Researcher: The target is a RelE/ParE family toxin from a Bacillota type II toxin-antitoxin system: MKVLVDQSVFLFLKENKISISKEIKEIISSLKNFPKMYPRIANDDSIRHFFIKNIEFGYMIDEDKIIIADCKFTKSNKTLKIKRYLNKLTNR

The starting binder is a nanobody: QLQLVESGGGLVQAGGSMRLSCAASRNVGNYYMGWHRQAPGKQRELVAKIFYSRTNYADSVKGRFTISRDNTKNTVYLQMNSLKVEDTAVYYCAAYRGFRGETYWGQGTQVTVSS

This is the structural model for those sequences.
């Protein structure tokens, strides 16, 4: 089964200077053999997700191929970083 | 931050054809792209949507309308054939990404089908 990665995923990793090539390759290899190994997200039955470090990846099974369609930082890590920054500005 | 601009609407006779375009301000390859319409005094309804190779249509337009996309132009199309007076509405382009909880709308384009 082919695995394709959407351009937006490559751009996200590049823009945020994230190096996870080994981890992504290992998951892609697993998905080729077990396309349904990760659970669906709550708000879209077509999308499944997995995590590498603090990054959530969304993928789908589309006909005879797997598409890794999007990724984002997990909400808790991003929210905590912004909150800590704002707290430093206000607690002077 | 994502802008959608519809074009291609106008006046057409019943039985005629028309193609709508929706230009996105950036890459939308990982969005569900859709066309909705709103006739006067009615609620906005889904007409067609596309996500990768998957397409869905409202029953009222199946076999007459075709949604498609051109990834090189960040553009989504609605080919409307065998138009009926009942297809008269403002047509809106929408972009959805449930993975991120995002929805964006265009301003709409008027389609008027005369008998």
């Amino acid at each position: 089964m082919k695995v394709l990665v959407d351009q937006s995923v490559f751009l996200f990793l590049k823009e945020n200077k994230i190096s996870i090539s080994k981890e992504i390759k290992e998951i892609i290899s697993s998905l080729k053999n077990f396309p349904k190994m990760y659970p669906r997200i709550a708000n879209d039955d077509s999308i499944r997700h997995f995590f590498i470090k603090n990054i959530e990846f969304g993928y789908m099974i589309d006909e005879d191929k797997i598409i890794i369609a999007d990724c984002k930082f997990t909400k808790s890590n991003k929210t905590l970083k912004i909150k800590r920054y704002l707290n430093k500005l206000t607690n002077r | 931050q994502l802008q959608l601009v519809e074009s291609g609407g106008g006046l057409v006779q019943a039985g005629g054809s028309m193609r709508l375009s929706c230009a996105a301000s950036r890459n939308v390859g990982n969005y569900y792209m859709g066309w909705h319409r709103q006739a006067p005094g009615k609620q906005r309804e889904l007409v067609a949507k596309i996500f990768y190779s998957r397409t869905n249509y409202a029953d009222s337009v199946k076999g007459r309308f075709t949604i498609s996309r051109d990834n090189t132009k960040n553009t989504v199309y609605l080919q409307m054939n065998s138009l009926k007076v009942e297809d008269t509405a403002v047509y809106y382009c929408a972009a959805y990404r449930g993975f991120r909880g995002e929805t964006y709308w265009g301003q709409g384009t008027q389609v008027t089908v005369s008998s």

Where does it sit?

Modeller: Every structure and binding effect described here is computed, not measured. Numbering runs sequentially along each chain, with no antibody scheme. The site is mostly strands and loops, where the target's hydrophobic I47, M60, I67 and A69 lie among acidic D6, D44, D62, E63 and D70. The binder's CDR1 reaches target S8, D44 and A69, CDR2 covers the area around M60, and CDR3 lies against E56 to G58 and D70 to K72.

Researcher: What does N30Q do in CDR1?

Modeller: It comes out far behind in the prediction. Binder N30 hydrogen-bonds to target S8 and the backbone of A69, while the glutamine variant has no reliable pose. The amide is retained, so the extra methylene probably carries it past those partners.

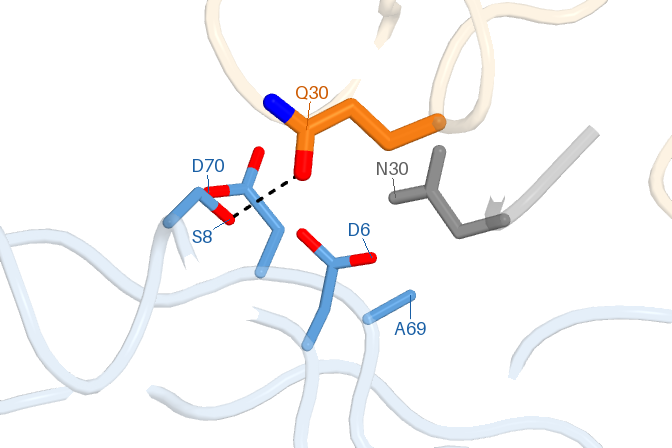
N30Q is shown with the old side chain gray, the new one orange, and target D6, S8, A69 and D70 blue. The close-ups each come from a single predicted structure, whose polar contacts are dashed; the text counts only contacts that most of the models share.

Researcher: And F99K, in CDR3?

Modeller: The modelled interaction gets much weaker. Binder F99 rests against target E56 to G58 and D70 to K72. With lysine, the binder cannot be placed with confidence, perhaps because a charged tip is costly to bury against these strands.

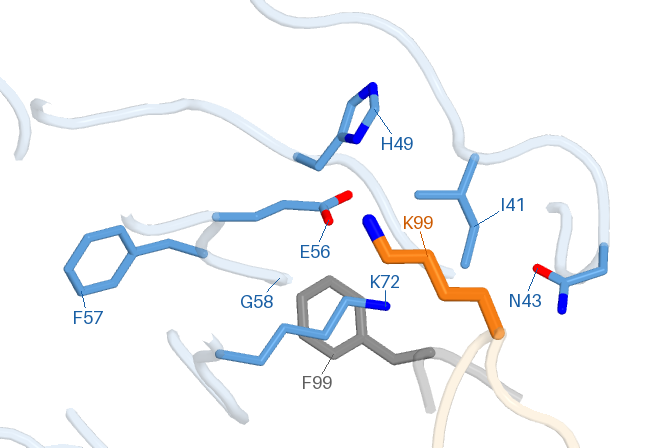
F99K is laid onto the earlier pose, near target E56, F57, G58 and K72.

Researcher: What about reversing a CDR3 charge with R97E?

Modeller: That is disfavored by the calculation. Binder R97 forms a salt bridge with target D70. The variant's pose is uncertain, but glutamate would plausibly be repelled by this acidic surface.

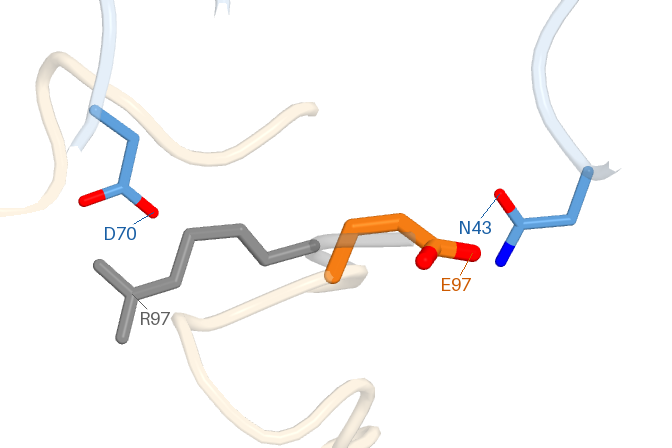
R97E is overlaid on the earlier pose beside target N43 and D70.

Researcher: How does Y32H+F51N+F99Y fare?

Modeller: It is expected to be a much weaker binder. In the parent, Y32 hydrogen-bonds to target D44, F51 covers target I47 and M60, and F99 lies on the strands. No dependable pose emerges with all three CDRs edited. Added polarity may spoil the packing, though no single edit can be blamed.

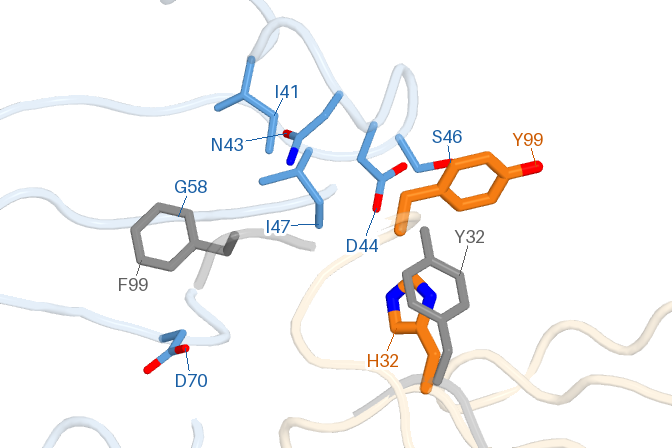
F99Y and Y32H are laid onto the earlier pose, with target I41, D44, G58 and D70.

Researcher: And F51L alone, in CDR2?

Modeller: It falls far behind in the prediction, with no well-defined pose. Leucine is still hydrophobic, but may be too small to span target I47 and M60 as the ring does. The starting design remains the parent.

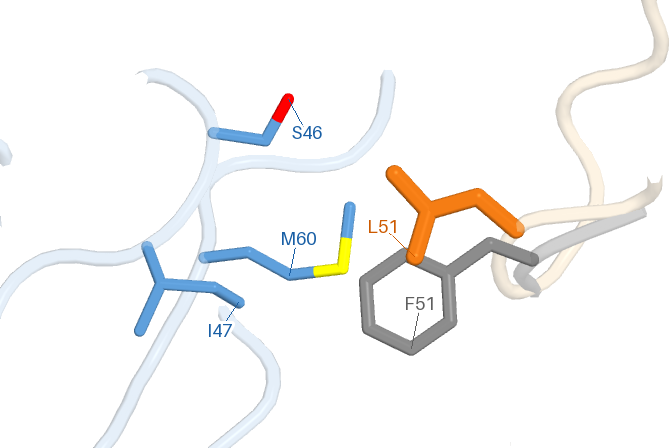
F51L is superimposed on the earlier pose near target S46, I47 and M60.

Researcher: What happens with G29N+F51L+G98R?

Modeller: The modelled interaction gets stronger, and this becomes the parent. Binder position 29 only grazes target D6, before and after. L51 keeps target M60 but loses I47, while R98 leans on target I41, replacing glycine's backbone hydrogen bond to N43. Binder Y32 and R100 also lose some packing. Since F51L alone is disfavored, one or both companions apparently compensate, and arginine's new contact makes it the likelier candidate.

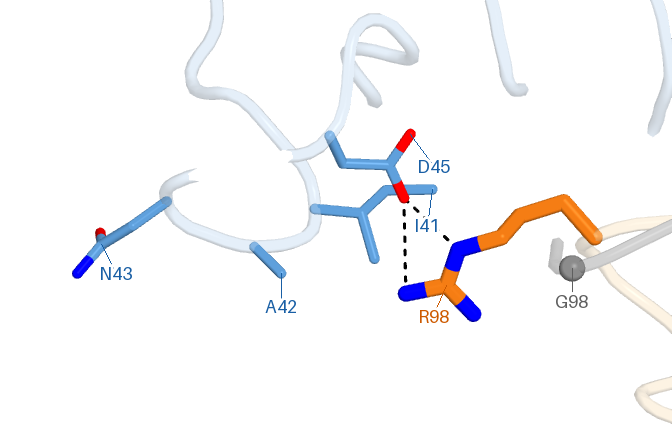
G98R is shown with target I41, A42, N43 and D45.

Researcher: From that parent, what does Y52R do in CDR2?

Modeller: It is strongly disfavored by the calculation. Binder Y52 covers target M60, I67 and A69 and hydrogen-bonds to D6. Arginine gains a salt bridge to target D62 but gives up D6 and A69, and binder N30 trades its hydrogen bonds to target S8 and A69 for one to D6. The charge pair seems a poor substitute for the ring's fit.

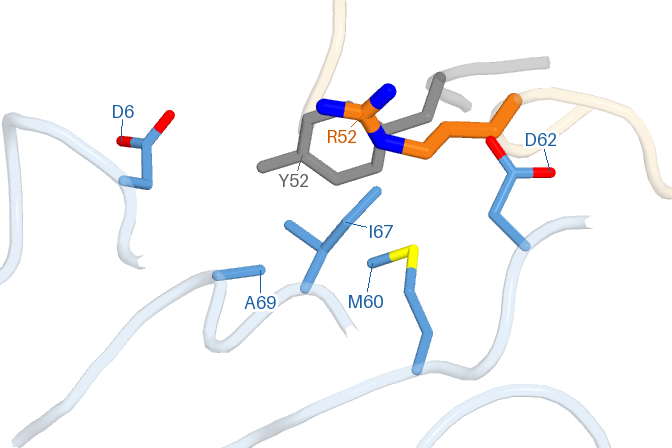
Y52R is shown among target D6, M60, D62, I67 and A69.

Researcher: And the uncharged Y52Q?

Modeller: This is also expected to be a far weaker binder. Glutamine can hydrogen-bond, but yields no trustworthy pose. Both replacements suggest that the patch around target M60 and I67 suits a broad aromatic face.

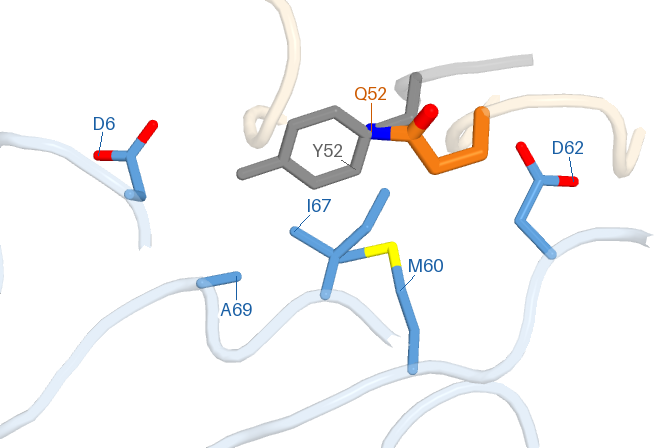
Y52Q appears with target D6, M60, D62, I67 and A69.

Researcher: What about R54F, further along CDR2?

Modeller: It comes out behind in the prediction. In this parent, R54 lies against target M60. Phenylalanine extends that contact to I61 and D62, but binder S53 loses its backbone hydrogen bond to target D62. Removing a positive charge near that acid may cost more than the packing returns.

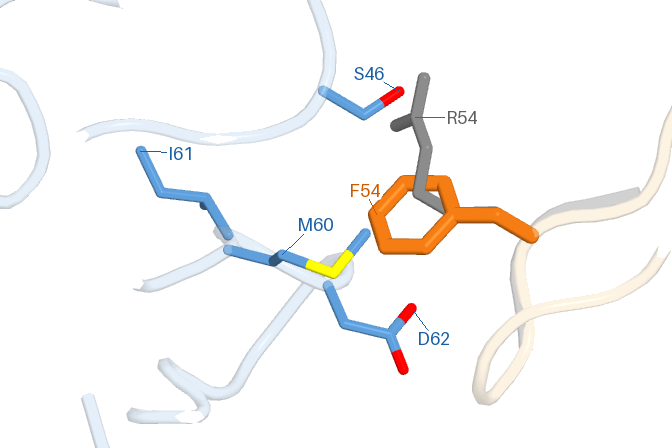
R54F is drawn beside target S46, M60, I61 and D62.

Researcher: How does E102Q fare in CDR3?

Modeller: It is favored by the calculation and carried forward. Neither residue makes lasting contact with the target, although binder Y32 regains its packing against target D44. Removing a negative charge may ease longer-range repulsion from the acidic site.

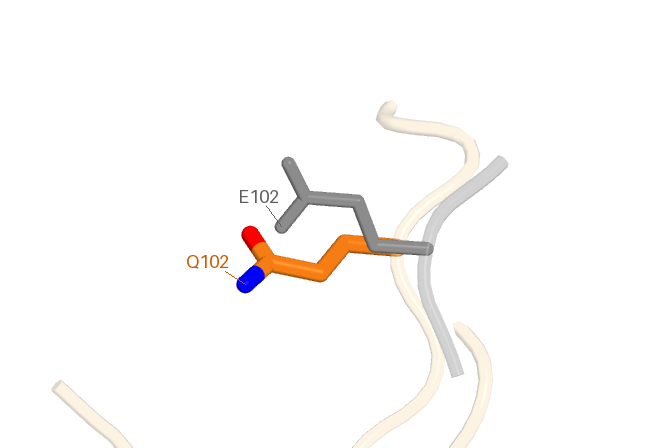
E102Q is shown with no target residue close enough to draw.

Researcher: And Y52M+R97H+F99Y?

Modeller: The modelled interaction gets far weaker. These edits replace the binder's ring over target M60 and I67, alter its salt-bridge partner for D70, and add a hydroxyl to the ring near G58. Any could contribute, and the variant's placement is too uncertain to describe new contacts.

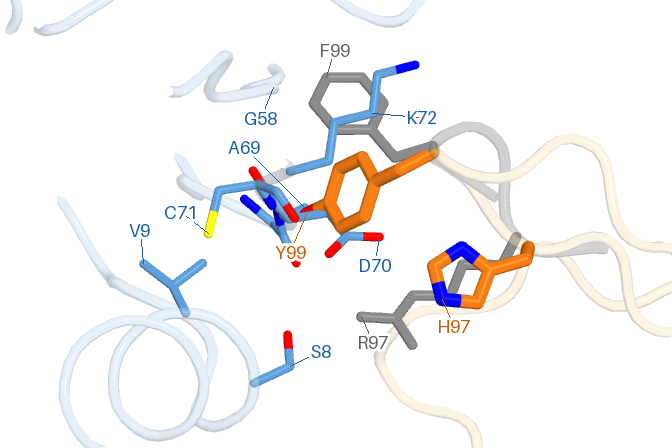
F99Y and R97H are laid onto the earlier pose near target G58, A69, D70 and K72.

Researcher: What does S53F do in CDR2?

Modeller: The calculation heavily disfavors it. Binder S53 hydrogen-bonds to target D62 and E63, and also reaches D62 through its backbone. Phenylalanine gives no settled pose, probably because it removes the hydroxyl and crowds a polar spot.

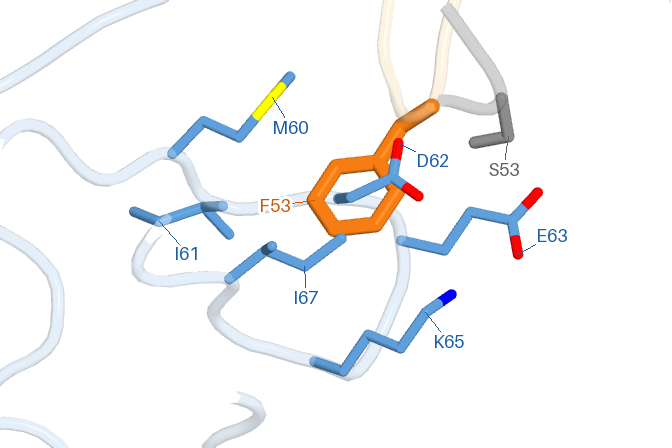
S53F is overlaid on the earlier pose beside target D62, E63, K65 and I67.

Researcher: And G101S, in CDR3?

Modeller: It comes out ahead in the prediction and joins the parent. Neither glycine nor serine consistently touches the target, and binder R97 loses its salt bridge to target D70, so the contacts do not explain the gain. Serine might restrict the loop's flexibility.

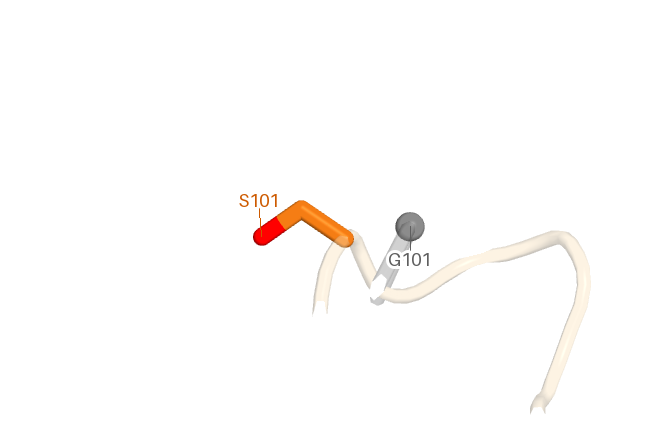
G101S appears with no target residue near enough to include.

Researcher: What does R54F do in this parent?

Modeller: Again it is expected to be a weaker binder. Here R54 hydrogen-bonds to target S46 and the backbone of I61. Phenylalanine touches target S46, M60, I61 and D62 but cannot supply those bonds, and binder Y32 and S53 lose packing. Both trials suggest that polar interactions here outweigh broader contact.

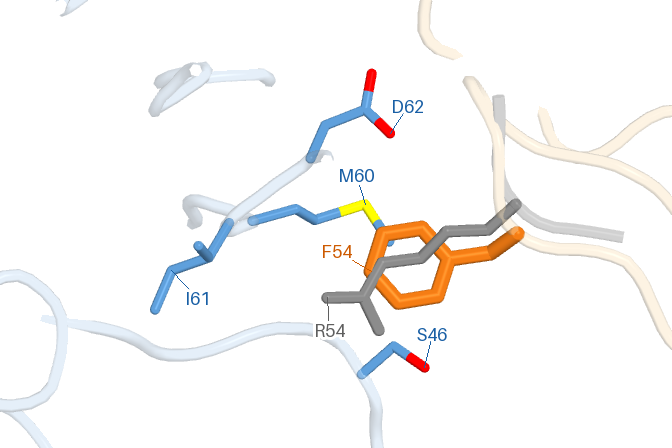
R54F is shown against target S46, M60, I61 and D62.

Researcher: How about S53I+R98I+R100L?

Modeller: It lands far behind in the prediction. The parent's S53 bonds to target D62 and E63, R98 now forms a salt bridge with target D44, and R100 forms one with target D70. The variant has no reliable pose. Hydrophobic replacements probably leave those acids without partners, though their separate effects are unknown.

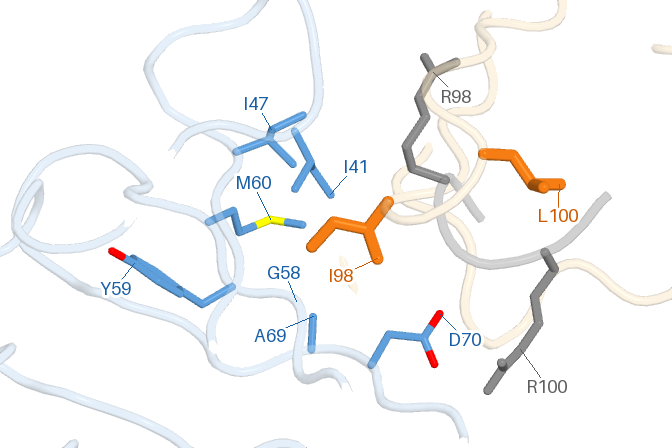
R98I and R100L are shown with target I41, I47, M60 and D70.

Researcher: And V28T+N29I+N56D, across CDR1 and CDR2?

Modeller: The modelled interaction becomes much weaker. Before and after, binder positions 28 and 56 make no sustained target contact, and 29 only brushes target D6. Elsewhere, binder N30 and Y32 lose packing against target A69 and D44, while F99 gains target I41. A shifted CDR1 or the added negative charge could be responsible, but the contacts leave the cause unclear.

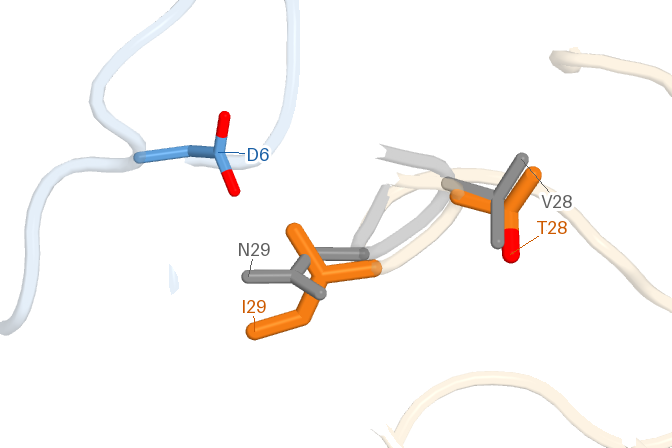
N29I and V28T are drawn with target D6.

Researcher: What happens on restoring glycine with R98G?

Modeller: That is expected to be a much weaker binder. The parent's R98 lies along target I41, D44 and I47 and pairs with D44's charge, whereas glycine leaves the pose unresolved. This isolates arginine's value in the current parent, and supports the idea that it helps offset F51L.

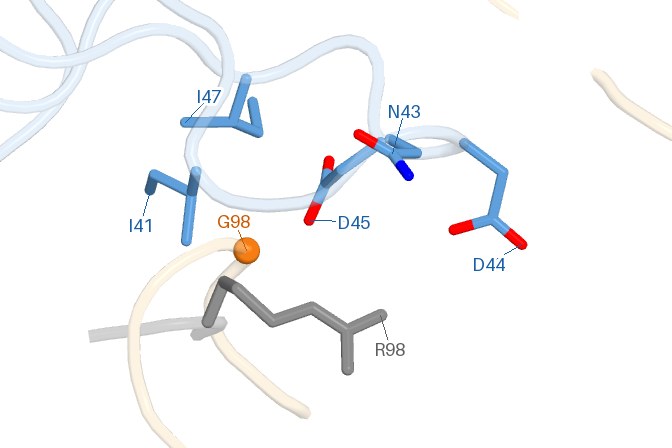
R98G is shown near target I41, N43, D44, D45 and I47.

Researcher: And F99L?

Modeller: It comes out about level in the prediction, so the parent keeps F99. Leucine touches the same strand residues. Binder R98 gains a salt bridge to target D45 and R100 gains packing against target K72, while N30 loses packing and Y32 loses its hydrogen bond. Alongside F99K, this suggests that hydrophobic bulk matters more here than aromaticity.

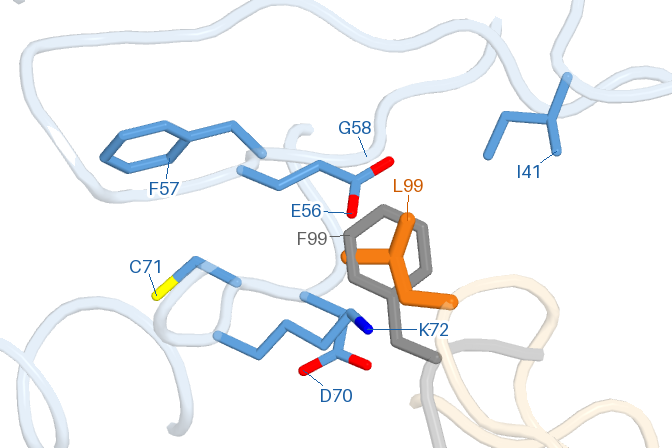
F99L is shown against target E56, F57, G58, D70, C71 and K72.

Researcher: Which design is best overall?

Modeller: The one carrying G29N+F51L+G98R+G101S+E102Q. It comes out far ahead of the start in the prediction, with a confidently modelled interface: QLQLVESGGGLVQAGGSMRLSCAASRNVNNYYMGWHRQAPGKQRELVAKILYSRTNYADSVKGRFTISRDNTKNTVYLQMNSLKVEDTAVYYCAAYRRFRSQTYWGQGTQVTVSS

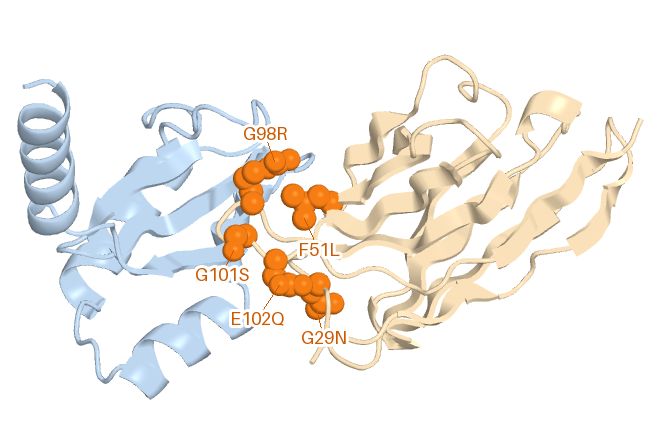
The whole final complex shows the target pale blue and the binder pale orange, with side chains that differ from the start as orange spheres.

Researcher: What does this target want from a binder?

Modeller: The predictions favor nonpolar cover for its strands, with polar and positive partners for the surrounding acids. On the binder, that means tyrosine at 52 over target M60, I67 and A69, and phenylalanine or leucine at 99. Leucine at 51 is favored only in designs that also carry R98, which combines packing with a salt bridge.

Short hydrogen-bonding side chains suit binder positions 30 and 53, asparagine facing target S8 and A69, and serine facing D62 and E63. Arginine is preferred to phenylalanine at 54. Binder Y32 and R100 partner target D44 and D70, though neither is edited alone, and S101 and Q102 help without steady contact.

The calculation disfavors enlarging N30 or S53, replacing the Y52 ring with a flexible polar chain, putting lysine at 99 or glutamate at 97, and stripping away the arginine at 98.